Antibody Fv variants against a rat death effector domain

The target is the DED domain of rat death effector domain-containing protein.

Target sequence: SLHRMFDIVGTHLTHRDVRVLSFLFVDVIDDHERGLIRNGRDFLLALERQGRCDESNFRQVLQLLRIITRHDLLPYVTL

Starting Fv, numbered sequentially along each chain: VH: QVQLVQSGAEVKKPGSSVKVSCKASGYTSSTFSISWVRQAPGQGLEWIGGIDSSNDNTNYNAKFQGRVTITVDKSTTTAYMELSSLRSEDTAVYFCARNVLFDNDWAMDVWGQGTTVTVSS VL: DIQMTQSPSSLSASVGDRVTITCKASQSIDDYLAWYQQKPGKAPKFLIYAADVLRSGVPDRFSGSGSGTDFTLTISSLQPEDFATYFCQQFYSVPATFGQGTKLEIK

Predicted starting complex, target first:
Amino acid sequence: SLHRMFDIVGTHLTHRDVRVLSFLFVDVIDDHERGLIRNGRDFLLALERQGRCDESNFRQVLQLLRIITRHDLLPYVTL
Amino acid sequence: QVQLVQSGAEVKKPGSSVKVSCKASGYTSSTFSISWVRQAPGQGLEWIGGIDSSNDNTNYNAKFQGRVTITVDKSTTTAYMELSSLRSEDTAVYFCARNVLFDNDWAMDVWGQGTTVTVSS
Amino acid sequence: DIQMTQSPSSLSASVGDRVTITCKASQSIDDYLAWYQQKPGKAPKFLIYAADVLRSGVPDRFSGSGSGTDFTLTISSLQPEDFATYFCQQFYSVPATFGQGTKLEIK
Repeated sequence: SLHRMFDIVGTHLTHRDVRVLSFLFVDVIDDHERGLIRNGRDFLLALERQGRCDESNFRQVLQLLRIITRHDLLPYVTL
Repeated sequence: QVQLVQSGAEVKKPGSSVKVSCKASGYTSSTFSISWVRQAPGQGLEWIGGIDSSNDNTNYNAKFQGRVTITVDKSTTTAYMELSSLRSEDTAVYFCARNVLFDNDWAMDVWGQGTTVTVSS
Repeated sequence: DIQMTQSPSSLSASVGDRVTITCKASQSIDDYLAWYQQKPGKAPKFLIYAADVLRSGVPDRFSGSGSGTDFTLTISSLQPEDFATYFCQQFYSVPATFGQGTKLEIK
């Protein structure tokens, strides 16, 4: 269900959204992981691999969507 | 936290070459993207080129093509910029900078301290 | 090459003033615009990514706006530490290019 959420949310993140998120997390996601990000799903997987979200804690995903003003995607995170 | 530390100042004669190093510290991977930028005394900033260490892809400002070579030593996490056939107009502070992202994103968020290169007779 | 033209080239302002610096691209660069601050003898400091996204640690008195060809950097309430030269930079296409700079002096 976490990775299903990543598929849904990741598909809706625009190219600008991914660039801005990758920039905002430049000090959080290590350089190797940042180099692998091609789309929204890759970004969310990188965030998970850094220990920033898991099945029991979606808070950071909600926060990042608010930061980039994608409030339209918030309902998909809670499913 | 990534820091970029550059080699020391250089004084060169016209016609010679200079090679400036840029060592990344606080870095956990051989994957990074670096730009080189110069600033002549009292002047603005000029992008020289950059390299993505993940695929060794380089991009150069055509103004410097043929005179500049940008390389990376992944084992030491050090980038290099070599400029040949130096002239007095090449007198400048040379900066390395980490590009924010990969895939030709040339916004630069972490900068080295700069290396002064003086070309004079 | 994409030319970046800044206005004004220099200005003087007082602490507390609202300051606006403009940057114009010779062709559309969408939002691929960065802003930097540089103090004498120092490397540039990254301020703003993608026209309007502040770097972590940059005071919120700094803001950016624009897309396409016309961009602005605004300092809402100028502080003594803000005296510097400000550069815009496009990263839409190679070669990356900078504006000529705007020198901001505090009265």

All structures and effects on binding are computed predictions, not measurements.

Changing heavy-chain threonine 31 to lysine is predicted to leave binding about the same. This CDR-H1 residue trades contact with target His32 for a backbone hydrogen bond to Gly35, a gain perhaps offset by the like charge of nearby target Arg38. The starting design remains the current lead.

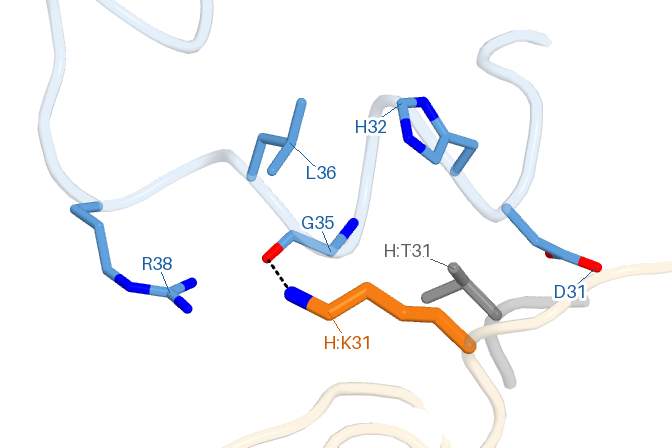
Heavy-chain threonine 31 (gray) to lysine (orange), with target His32, Gly35 and Arg38 in blue. These views use one predicted model apiece and draw its polar contacts as dashes; a bond that most other predictions lack is treated as absent in the text.

Pairing light-chain tyrosine 49 to phenylalanine with arginine 55 to tyrosine is predicted to impair binding. Both positions still lie against target Phe23, but position 55 gives up its salt bridge to target Asp27. That loss may contribute, although the edits are not separated.

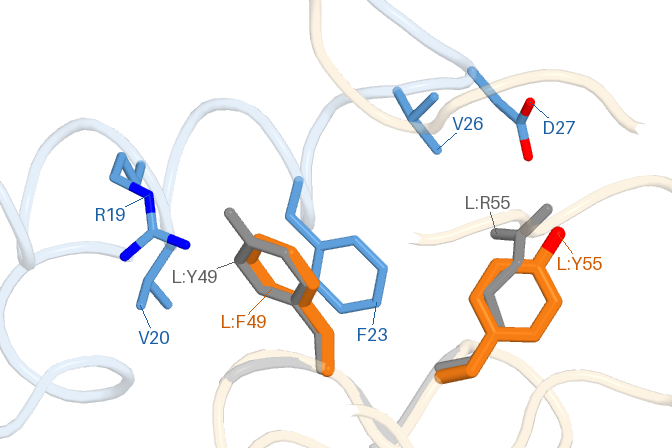
Light-chain tyrosine 49 to phenylalanine and arginine 55 to tyrosine, with target Arg19, Phe23 and Asp27.

Light-chain aspartate 31 to tryptophan, together with leucine 54 to isoleucine, is predicted to improve binding. In CDR-L1, salt bridges to target Arg16 and Arg19 give way to a broad ring resting against both arginines and His15. Target Arg19 also gains hydrogen bonds to heavy-chain Phe102 and Asp103 and a salt bridge to heavy-chain Asp105. Position 54 only grazes the target either way. This variant becomes the current lead.

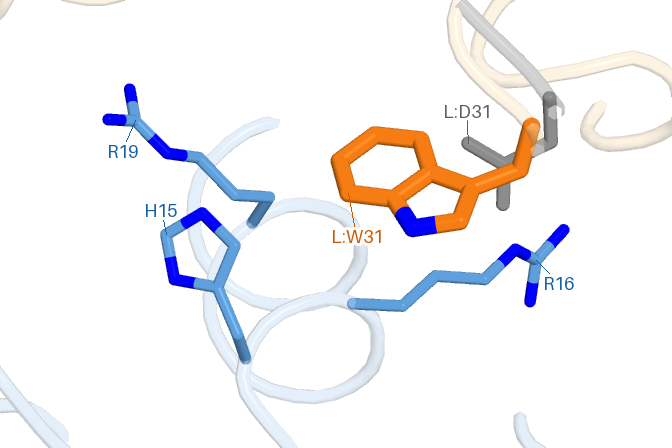
Light-chain aspartate 31 to tryptophan, with target His15, Arg16 and Arg19.

Little change in binding is predicted for heavy-chain threonine 31 to isoleucine. The larger side chain meets target His32 more fully, but light-chain contacts with target His15 and Arg19 are reduced. The edit is not kept.

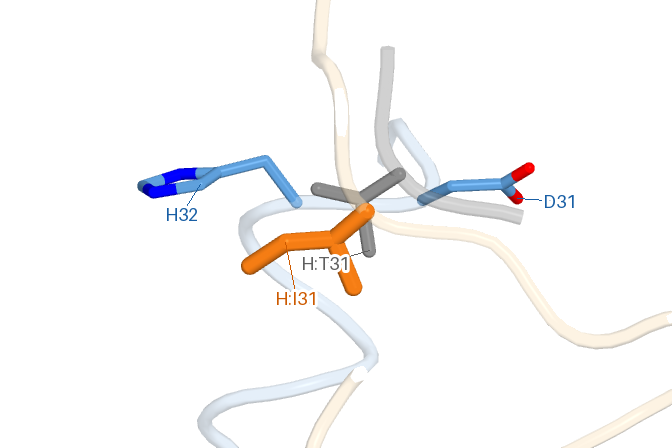
Heavy-chain threonine 31 to isoleucine, with target Asp31 and His32.

Light-chain arginine 55 to asparagine is predicted to be roughly neutral and is set aside. In the current lead's model, this CDR-L2 arginine contacts target Phe23 without a salt bridge, and asparagine preserves that contact.

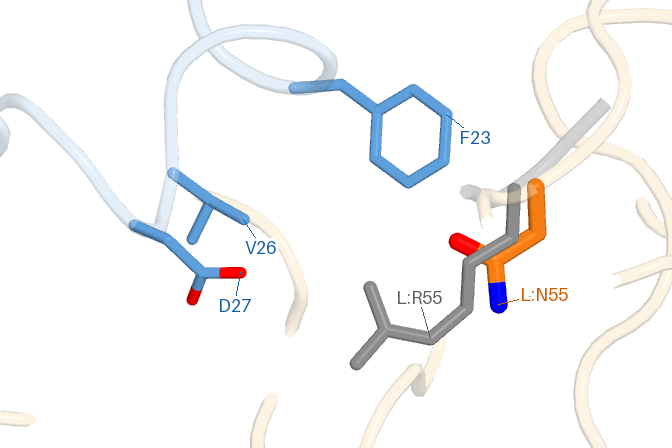
Light-chain arginine 55 to asparagine, with target Phe23, Val26 and Asp27.

Combining light-chain tyrosine 49 to isoleucine with alanine 50 to aspartate is predicted to impair binding severely. Beforehand, the framework tyrosine lies against target Arg19 and Phe23, and the alanine makes a backbone hydrogen bond to target Arg16. The variant cannot be placed reliably on the target, so ring loss and crowding at position 50 are only possible causes.

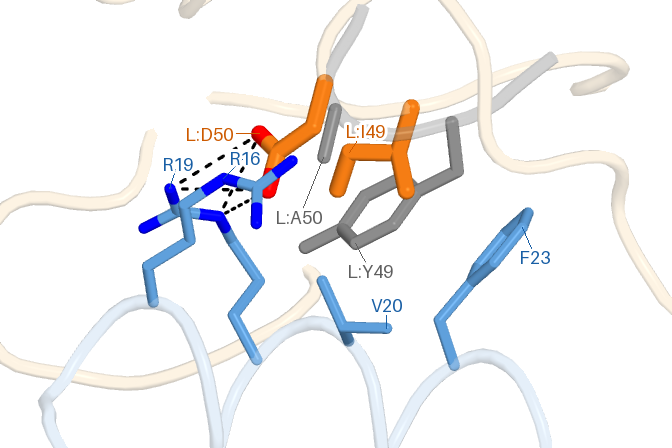
Light-chain tyrosine 49 to isoleucine and alanine 50 to aspartate, with target Arg16, Arg19 and Phe23.

Heavy-chain threonine 31 to serine with light-chain arginine 55 to aspartate is predicted to impair binding. Serine stays peripheral and aspartate still touches target Phe23, but heavy-chain Tyr27 and Phe102 lose contact with target Asp31. The new acid may be repelled by target Asp27, though neither edit is tested alone.

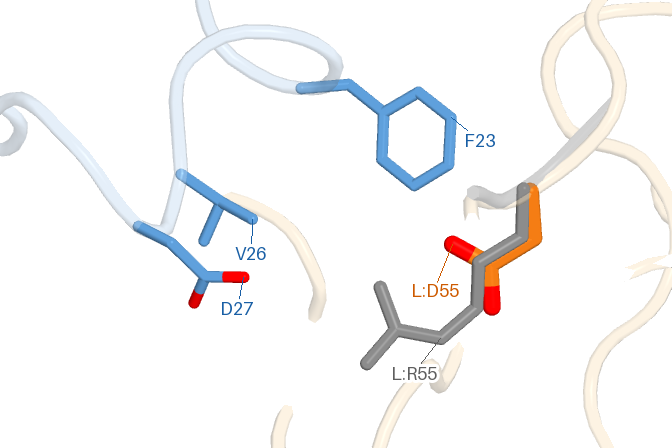
Light-chain arginine 55 to aspartate, with target Phe23, Val26 and Asp27.

A variant carrying heavy-chain phenylalanine 102 to aspartate and light-chain tryptophan 31 to aspartate is predicted to impair binding greatly. Position 102, in CDR-H3, loses its hold on target Arg19, Asp31, Arg34 and Gly35, while light-chain position 31 returns to salt bridges. These apparently cannot replace two aromatic surfaces.

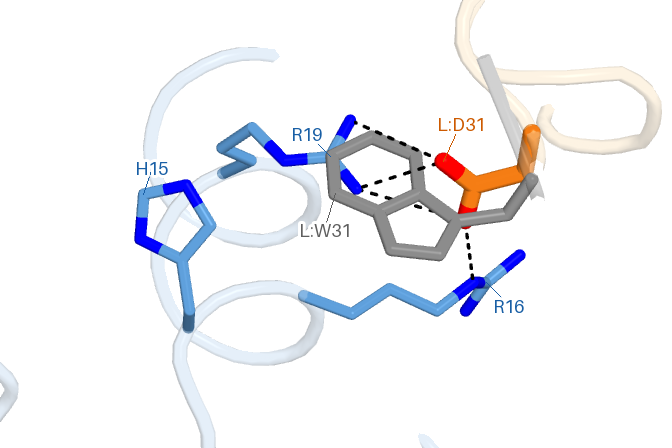
Light-chain tryptophan 31 to aspartate, with target His15, Arg16 and Arg19.

Heavy-chain aspartate 103 to serine plus light-chain tryptophan 31 to aspartate is predicted to impair binding. The light-chain aspartate pairs with target Arg16 and Arg19, but serine makes no lasting contact, and Arg19 loses its bonds to heavy-chain positions 102, 103 and 105. Either edit could contribute.

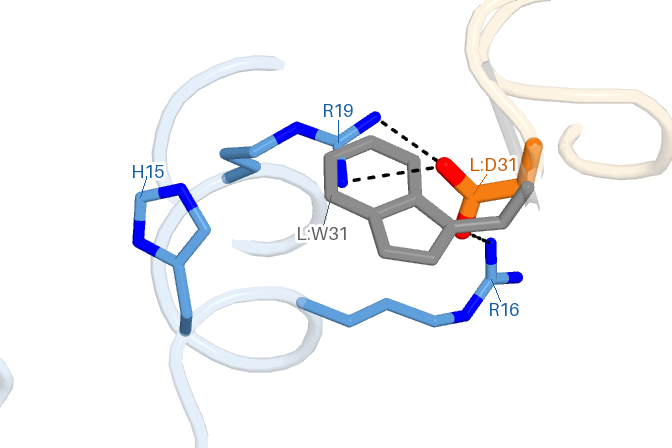
Light-chain tryptophan 31 to aspartate, beside target His15, Arg16 and Arg19.

On its own, light-chain tryptophan 31 to aspartate is predicted to impair binding. The salt bridges return, yet target Arg19 again loses its CDR-H3 bonds and turns to light-chain Tyr32 and Tyr49. Because light-chain Ile54 is retained, this variant isolates the tryptophan's benefit, which may include positioning Arg19 for the heavy chain.

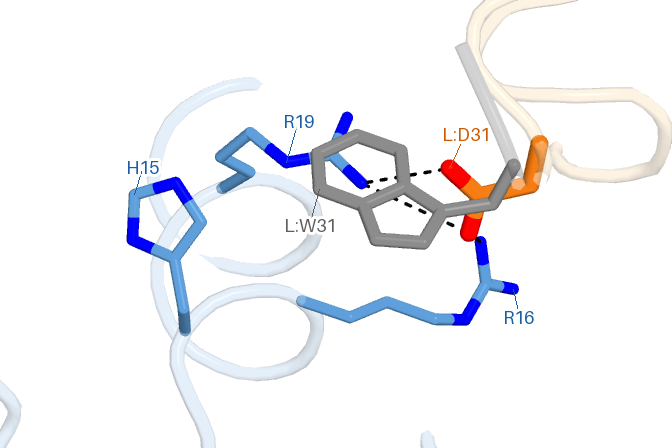
Light-chain tryptophan 31 to aspartate, near target His15, Arg16 and Arg19.

With heavy-chain phenylalanine 102 to arginine, predicted binding holds about level. The ring's contacts are replaced by a hydrogen bond to the backbone of target His32, suggesting that a long side chain with another foothold can compensate. The current lead stands.

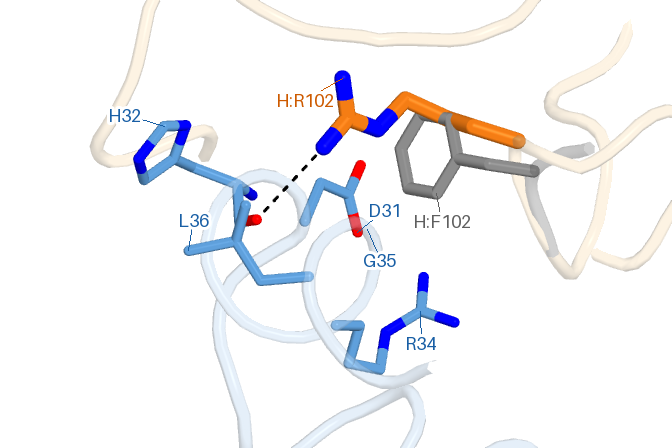
Heavy-chain phenylalanine 102 to arginine, with target Asp31, His32, Arg34 and Gly35.

Heavy-chain leucine 101 to phenylalanine is predicted to make little difference and is not adopted. Both side chains sit against target Arg19 and Ser22, so extra nonpolar bulk seems to add nothing here.

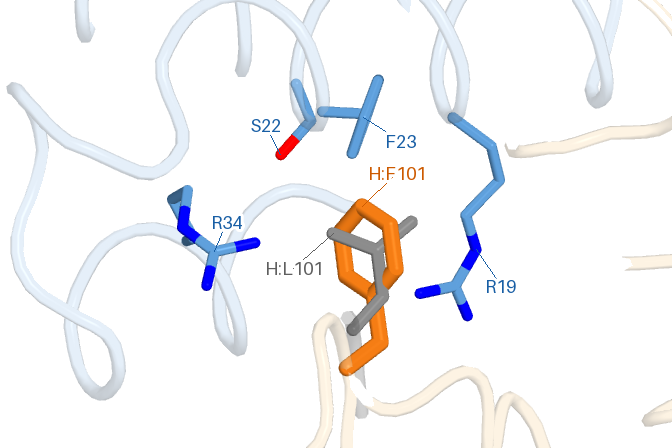
Heavy-chain leucine 101 to phenylalanine, with target Arg19, Ser22 and Arg34.

Heavy-chain threonine 31 to tyrosine with light-chain tyrosine 32 to valine leaves predicted binding essentially unchanged. The new tyrosine reaches target His32, Gly35 and Leu36, while valine gives up a marginal contact with target His15. Neither edit is carried forward.

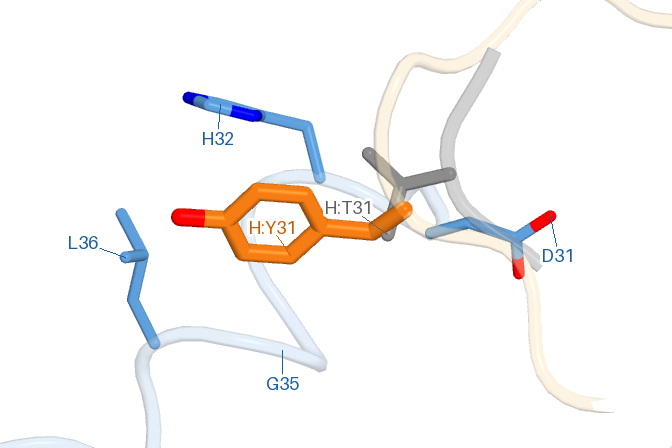
Heavy-chain threonine 31 to tyrosine, with target His32, Gly35 and Leu36.

Changing light-chain tryptophan 31 to glutamine is predicted to impair binding sharply. Contact across target His15, Arg16 and Arg19 shrinks to a hydrogen bond with Arg16. Glutamine offers neither tryptophan's flat surface nor aspartate's charge, which may explain the size of the loss.

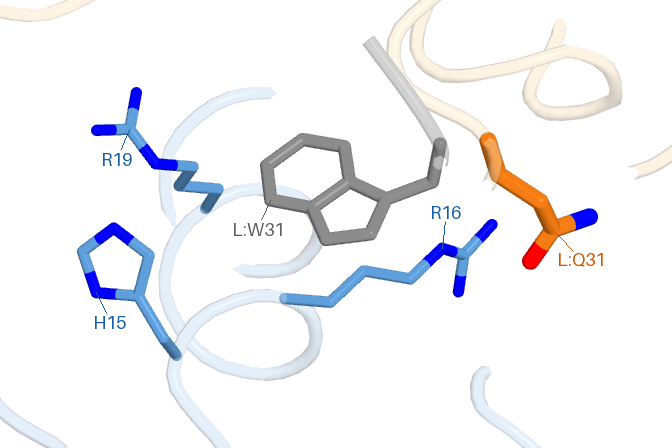
Light-chain tryptophan 31 to glutamine, with target His15, Arg16 and Arg19.

Changing heavy-chain leucine 101 to glutamine is predicted to improve binding. This CDR-H3 residue stays against target Arg19 and adds hydrogen bonds to its backbone and to target Ser22 and Arg34. The amide probably satisfies polar groups that leucine and phenylalanine cannot. The variant becomes the current lead.

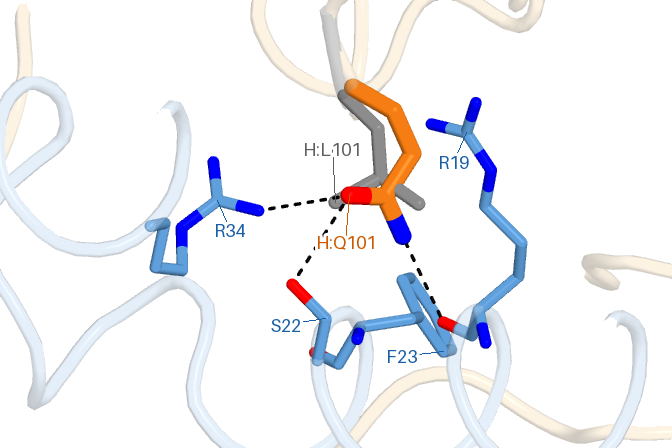
Heavy-chain leucine 101 to glutamine, with target Arg19, Ser22 and Arg34.

In this background, light-chain tryptophan 31 to aspartate is predicted to impair binding greatly. Salt bridges again replace the ring's contacts, while heavy-chain Arg98 and Val100 lose their bonds to target Asp31 and Arg34, respectively. Heavy-chain Gln101 does not appear to make the tryptophan dispensable.

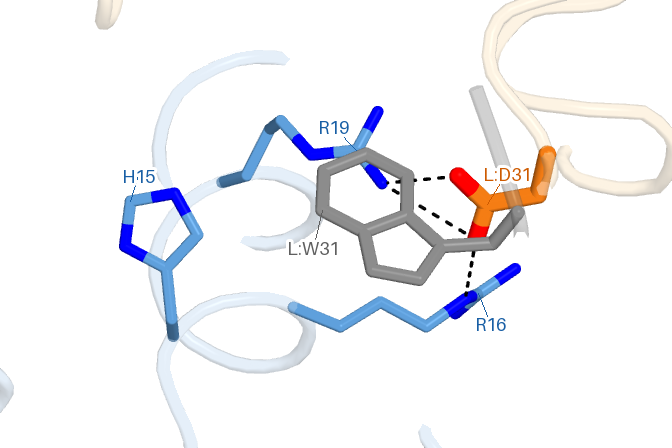
Light-chain tryptophan 31 to aspartate, alongside target His15, Arg16 and Arg19.

Heavy-chain aspartate 109 to leucine is predicted to improve binding. The CDR-H3 aspartate scarcely reaches target Val26, whereas leucine settles against it, plausibly because a nonpolar side chain suits valine better than a charged one. The edit joins the current lead.

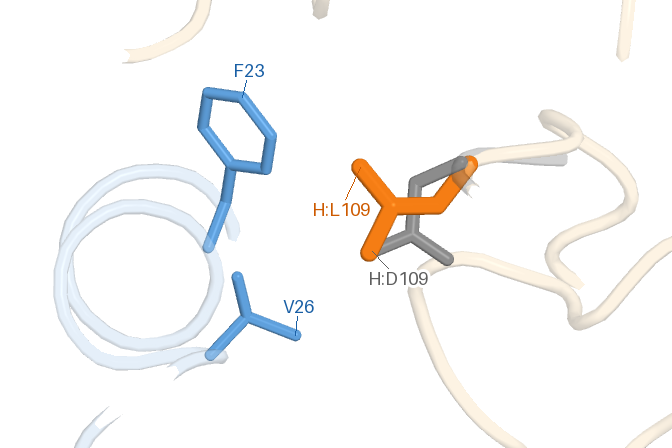
Heavy-chain aspartate 109 to leucine, with target Phe23 and Val26.

Heavy-chain methionine 108 to alanine is predicted to have little effect on binding and is not kept. Neither residue engages the target consistently, and contacts gained elsewhere bring no clear benefit.

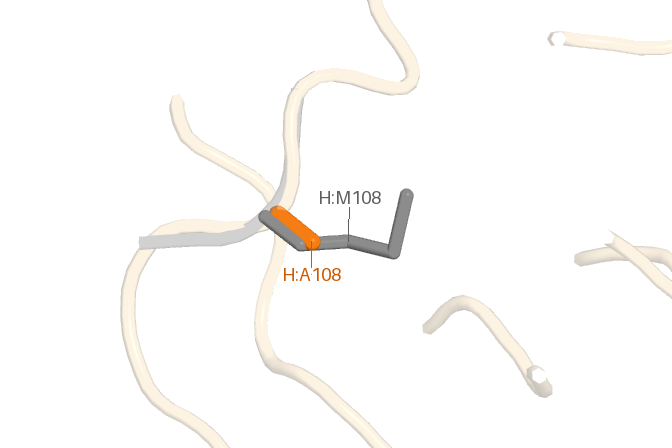
Heavy-chain methionine 108 to alanine, with no target residue close enough to draw.

The best design overall carries light-chain Trp31 and Ile54 with heavy-chain Gln101 and Leu109. It is predicted to bind far better than the starting design, and its interface is modelled with confidence.

Final sequence: VH: QVQLVQSGAEVKKPGSSVKVSCKASGYTSSTFSISWVRQAPGQGLEWIGGIDSSNDNTNYNAKFQGRVTITVDKSTTTAYMELSSLRSEDTAVYFCARNVQFDNDWAMLVWGQGTTVTVSS VL: DIQMTQSPSSLSASVGDRVTITCKASQSIDWYLAWYQQKPGKAPKFLIYAADVIRSGVPDRFSGSGSGTDFTLTISSLQPEDFATYFCQQFYSVPATFGQGTKLEIK

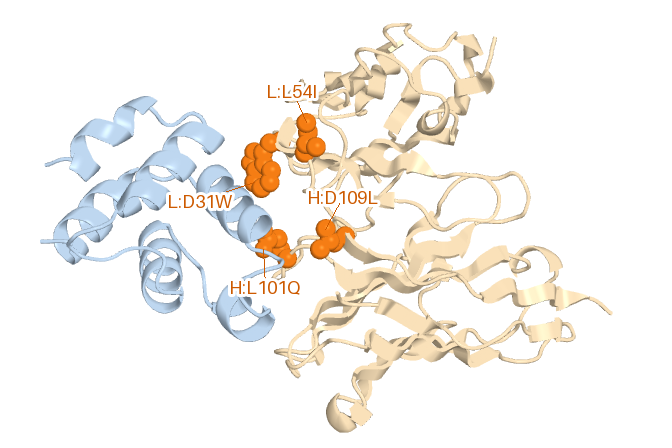
The final complex, with the target pale blue, the binder pale orange and the changed side chains as orange spheres.

The predictions favor a broad aromatic at light-chain position 31 over target His15, Arg16 and Arg19, even though that basic patch might seem to invite an acid. They also favor a hydrogen-bonding amide at heavy-chain position 101 and a nonpolar side chain at heavy-chain position 109. Around these, heavy-chain Val100 and light-chain Phe46, Tyr49 and Val53 enclose target Phe23. Salt bridges join heavy-chain Arg98 and Asp103 to target Asp31 and Arg19, and light-chain Asp52 and Arg55 to target Arg16 and Asp27.

Heavy-chain position 31 accepts varied side chains without predicted gain. The clearest choices to avoid are aspartate and glutamine at light-chain position 31. Combined edits also argue, less firmly, against replacing light-chain Tyr49 or placing aspartate at light-chain positions 50 and 55 or heavy-chain position 102.